# Minibinder mutations against an ATP synthase delta/epsilon domain

The target was the ATP synthase F1 complex delta/epsilon subunit N-terminal domain-containing protein from Termititenax.

Target sequence: MKCTLVSATEQQIETEITGIFVQAVNGELGVLTGHQPLIAKLKDNSAVRLETAAPAPKIYTVGANSFLQFAGGAAVILTQSFALKVQ

Starting binder: MSVEDARKELVEALRKVPDDESYSYDPEVQAAARAEAEAIARERGLVPNVLAAGVEQDPDDPNVLDLFFWAQKKDGSYEAFDHEFDEDGNSLQ

In silico complex, binder last:
């Protein structure tokens, strides 16, 4: 599946994602292919873990006013800022 | 649809969500939030393509609801929107 991270100044598209794990304000949640549609607010300064077929996941830190939308088999993460955690 | 009409539909959709269920999974709430977000974008002269429209209850104040969305501007960049309202649909700003 595809996950797109979007802020006011930049956009990053991640493809071939097998799982998305976020820290929603009401608890941690994971999204796999086939998950029902959802829109959730994420905790400020929280981690977004993107798993792929590769053993090492991609981890982003998202800033304030962060949201996950999952619909149509694709995810969009909207935030004031995001940064890929190295490694 | 006008922003006012869309807000009324959103409030009606929110009232149908059972107390033990989340707005995050409710398709009627998602659709109504998107309709209001699109109406706001049209009033502001933005591209009528909105992202991630939804409603969340303020975790610190249960009487505050937050309509959030992102809209694309004509130059291709995105702008975030955040509109607070009460359970009757009245704007709080």

All structures and binding outcomes here came from a prediction model, not from measurement.

## The second and third strands and their neighbors

The first variant changed W to M at position 70, in the binder's second strand, and Y to F at position 78, in its third. The starting binder had no reliable pose, so neither old residue had assignable contacts. What the pair did to predicted binding was strengthen it greatly, and this became the parent sequence. M70 lay against target N65 and F67, while F78 covered target V6, S7 and A8 and made a backbone hydrogen bond to Q80. A flexible methionine and a ring without a hydroxyl may have fitted these surfaces better, though neither was tested alone.

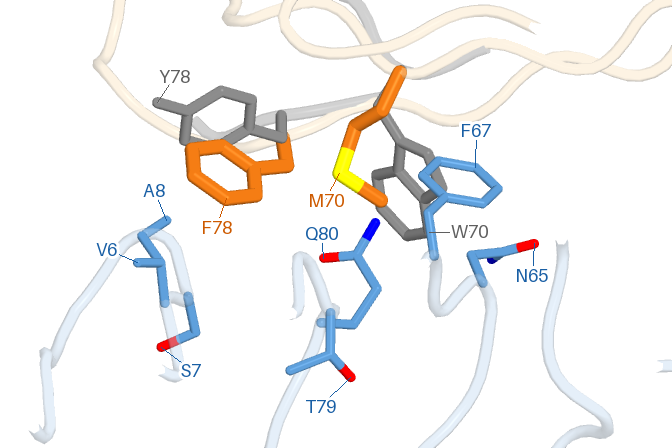
W to M at position 70 and Y to F at position 78 near target V6, S7, A8, N65, F67 and Q80, with the old binder overlaid on the new pose (old side chains gray, new orange, target blue). Each close-up shows one of several predicted models, with close polar atoms joined by dashes; the description keeps to bonds found in a majority of the models.

Next came Q to F at position 30, in the second helix, and G to E at position 76, in the third strand. Q30 had rested on target I39, and G76 had grazed A8. Carrying both, the binder was predicted to be much weaker than the parent sequence. F30 lay on target P37 and L38, and E76 found no lasting partner. Binder M70 traded target N65 for L78, and F78 lost its hydrogen bond, suggesting that the sheet had shifted.

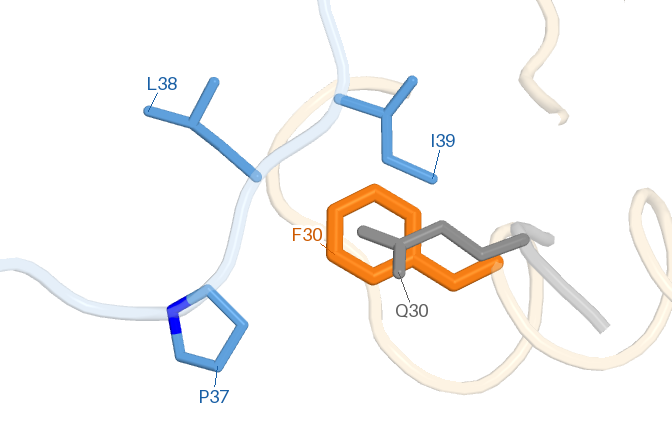
Q to F at position 30, with target P37, L38 and I39.

Another variant combined L to F at position 51, in the first strand, with F to L at position 68, in the second. L51 had brushed target Q69 and L78, while F68 sat against I39, A40, K41 and F67. In terms of modelled binding, these mutations made the binder far inferior to the parent sequence. No reliable pose remained. Shrinking the well-packed ring was a plausible cause, but so was crowding at position 51.

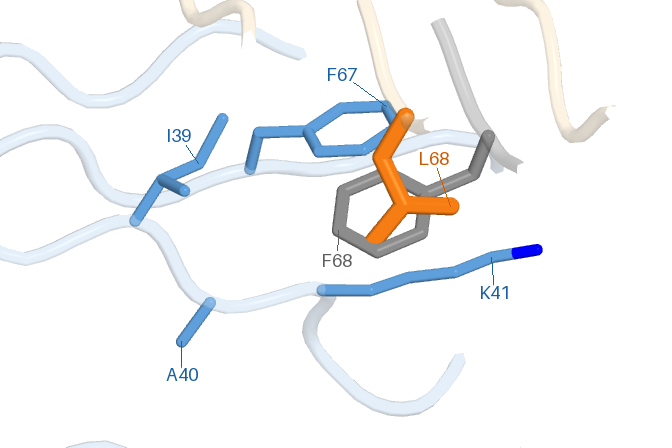
F to L at position 68, with target I39, A40, K41 and F67.

S to I at position 77 replaced a third-strand residue that only skimmed target A8. This variant's predicted affinity was lower than the parent's. I77 still just skimmed A8, so the extra hydrophobic bulk apparently bought little. Binder M70 picked up target L78, but binder Q57 lost its backbone hydrogen bond to target N26.

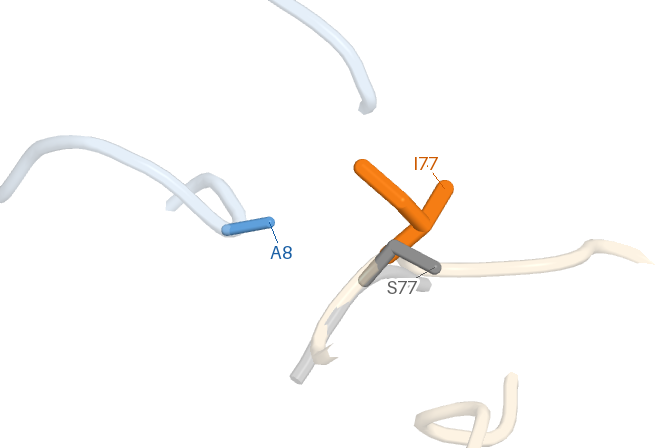
S to I at position 77, with target A8.

## The first helix

K to G at position 16 removed a side chain with no lasting target contact. The variant was about the same as the parent in predicted binding and was not kept. G16 also stayed clear of the target, which probably explained the tolerance, although binder L51 now packed against target L78.

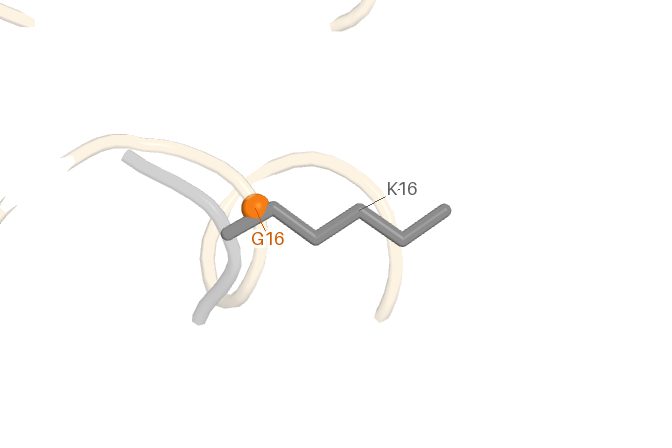
K to G at position 16, with no target residue near enough to draw.

## The first strand and the rest of the sheet

A to R at position 52 altered a first-strand residue in light contact with target Q69 and L78. With arginine swapped in, the binder ended up far weaker in the prediction. It had no dependable pose, perhaps because a long, charged side chain could not fit where the strand met the target.

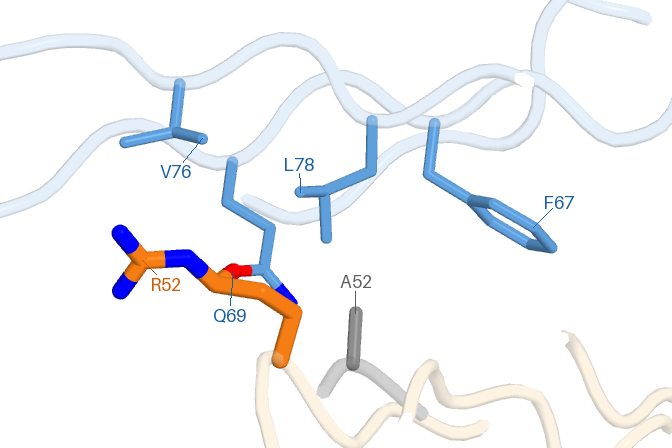
A to R at position 52, with target F67, Q69, V76 and L78.

A to G at position 52 was then paired with E to K at position 56, further along the strand, where the glutamate had leaned on target V25. Their predicted effect was to weaken binding severely. The pose again became uncertain. Glycine can destabilize a strand, and the charge reversal could have repelled nearby target K41, but the two effects could not be separated.

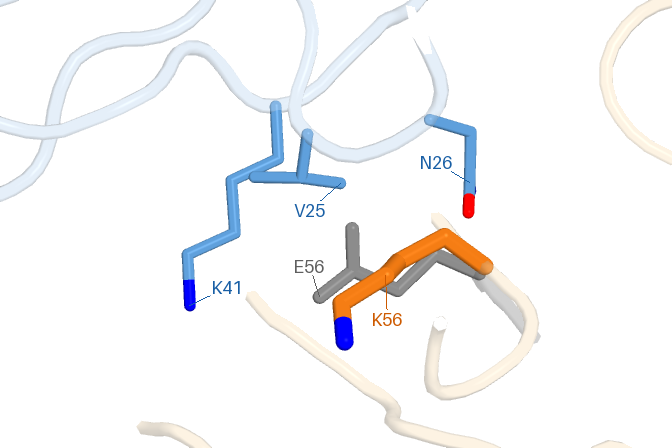
E to K at position 56, overlaid on the parent's pose, with target V25, N26 and K41.

The next variant took L to Y at position 51 and G to I at position 76. The old residues had made glancing contacts, L51 with target Q69 and L78, and G76 with A8. Carrying these mutations, the binder was expected to bind far more weakly than the parent. It could not be placed reliably. Both aromatic replacements at position 51 had now accompanied a lost pose, hinting at limited room, though each came with another mutation.

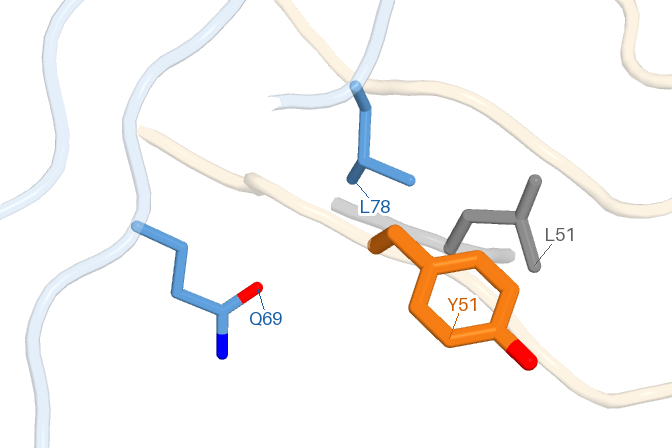
L to Y at position 51, with target Q69 and L78.

A to F at position 52, beside target Q69 and L78, came with P to Y at position 59, a loop residue that had brushed target V25 and N26. For computed binding, the pair left the binder far inferior to the parent. No trustworthy pose emerged. A ring at position 52 may have been too bulky, and losing proline may have loosened the loop.

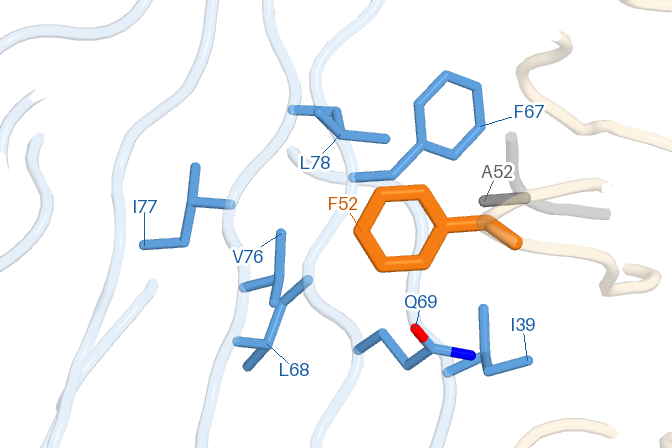
A to F at position 52, with target I39, F67, Q69, V76 and L78.

A to G at position 53 was combined with F to V at position 78. A53 had just reached target I39, while F78 had covered V6, S7 and A8 and hydrogen-bonded to Q80. The modelled affinity was far below the parent's. The binder had no settled pose, possibly because valine could not cover the ring's patch, or because glycine made the first strand too flexible.

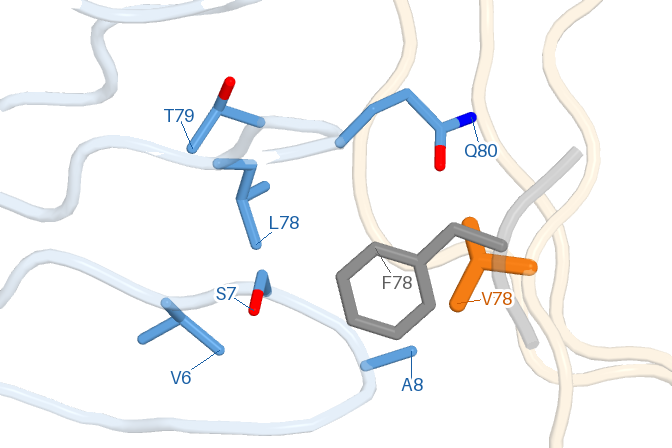
F to V at position 78, overlaid on the parent's pose, with target V6, S7, A8, L78, T79 and Q80.

In the third strand, G to L at position 76 accompanied A to T at position 80. G76 had grazed target A8, and A80 had rested on N65. This variant was a weaker predicted binder than the parent. L76 made no lasting contact, while T80 stayed against target N65 and hydrogen-bonded to it and Q80. Binder L51 and M70 gained packing on target L78, but M70 left N65 and F67, and binder Q57 lost its bond to N26. The losses apparently outweighed the gains.

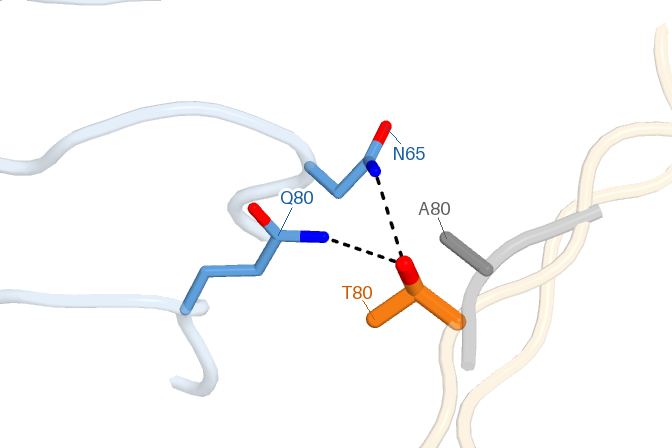
A to T at position 80, with target N65 and Q80.

A to K at position 52 again replaced the alanine next to target Q69 and L78. With lysine in place, the binder came out much weaker in the model. As with arginine, no reliable pose was found, suggesting little room for a long, positive side chain.

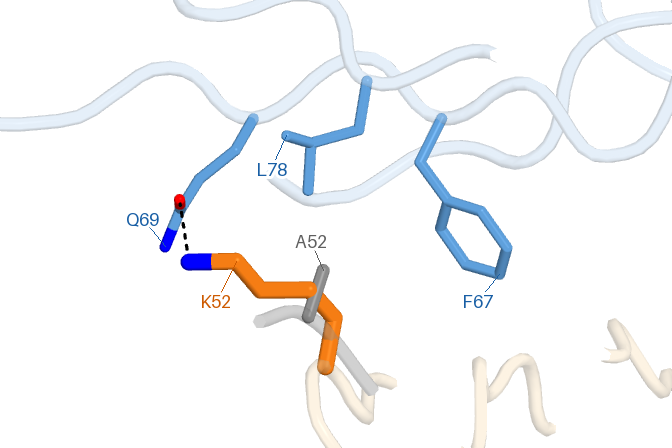
A to K at position 52, with target F67, Q69 and L78.

A to S at position 52 was tried at the same site, together with V to P at position 47, a loop residue without lasting target contact. Together they strengthened predicted binding, and the variant became the parent sequence. S52 hydrogen-bonded to target Q69, while P47 stayed out of contact. Serine probably offered a polar group small enough to fit, though proline may also have helped by stiffening its loop.

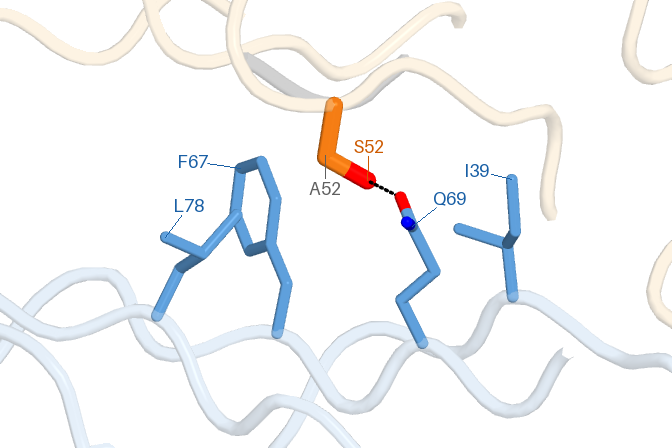
A to S at position 52, with target I39, F67, Q69 and L78.

## The loop facing target H35 to L38

Y to E at position 25 changed a loop residue that lay against target H35, Q36 and L38. Carrying glutamate, the binder was predicted to be stronger than the parent, and it was carried forward. E25 kept that packing and added a hydrogen bond to Q36. Binder Q30 gained a bond to the backbone of target P37, while binder S24 lost one to the backbone of I39. A carboxylate seemed to suit this partly polar patch better than a ring.

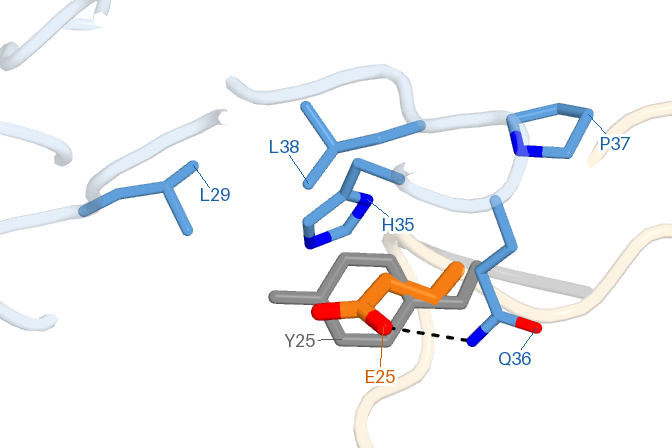
Y to E at position 25, with target H35, Q36, P37 and L38.

## Around target N26 and K41

E to I at position 56 was paired with F to Y at position 68. E56 had packed against target V25 and hydrogen-bonded to N26, and F68 had sat on I39, A40, K41 and F67. In predicted binding, the variant was far inferior to the parent. Its pose was unreliable. Isoleucine could not supply the side-chain hydrogen bond, and tyrosine may have buried an unpaired hydroxyl, so either could have been responsible.

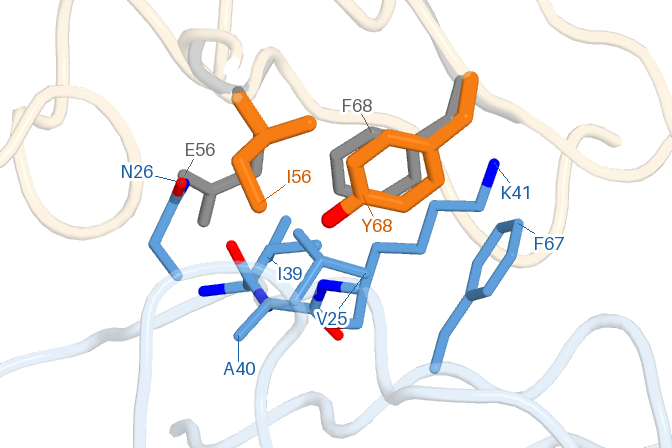
E to I at position 56 and F to Y at position 68, overlaid on the parent's pose, with target V25, N26, I39, A40, K41 and F67.

D to Q at position 58 came with D to Y at position 82. D58, in a loop, had brushed target N26, and D82, in the third strand, had formed a salt bridge with K41. The variant's computed affinity was far lower than the parent's. Q58 had no lasting contact, while Y82 lay against target K41, N65 and F67 and hydrogen-bonded to N65. That apparently did not repay the loss of the salt bridge and of the backbone bonds from binder Q57 and F78 to target N26 and Q80.

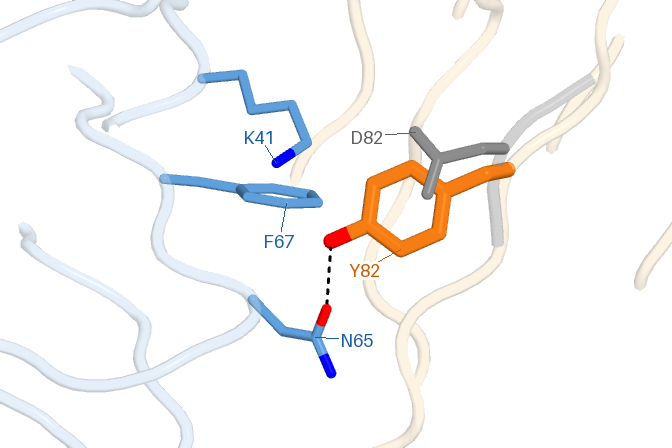
D to Y at position 82, with target K41, N65 and F67.

## The resulting interface

The best design carried E25, P47, S52, M70 and F78. It had a confidently modelled interface and was predicted to bind far better than the start.

Final binder: MSVEDARKELVEALRKVPDDESYSEDPEVQAAARAEAEAIARERGLPPNVLSAGVEQDPDDPNVLDLFFMAQKKDGSFEAFDHEFDEDGNSLQ

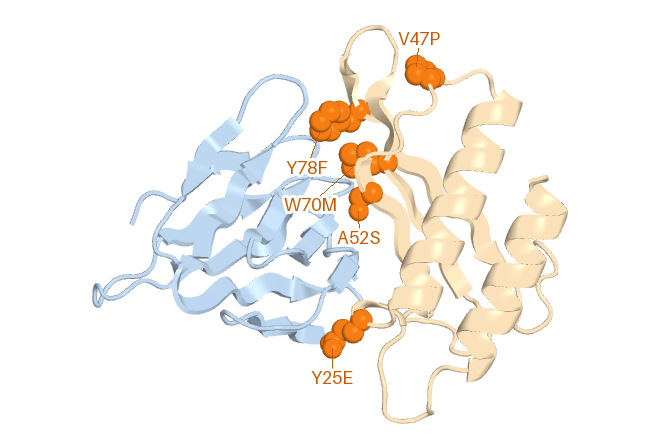
The final complex, with the target pale blue, the binder pale orange and the mutated side chains as orange spheres.

The predictions favored hydrophobic packing from the binder's sheet: F68 against target I39, A40, K41 and F67, M70 against N65, F67 and L78, and F78 over V6, S7 and A8. Binder L51 and A80 added nonaromatic packing on target L78 and N65, respectively.

Around these, they favored well-placed polar groups: binder D66 and D82 paired with target K41, E25 with Q36, S52 with Q69, and E56 with N26. Binder Q30 bonded to the backbone of target P37, and the backbones of binder S24, Q57 and F78 bonded to target I39, N26 and Q80.

The clearest thing to avoid was a long, positive side chain at binder position 52, and isoleucine at 77 was also disfavored. Paired mutations argued less directly against rings at 51 and 52, glycine at 52 and 53, bulk at 76, a smaller residue at 78, and replacing E56, F68 or D82.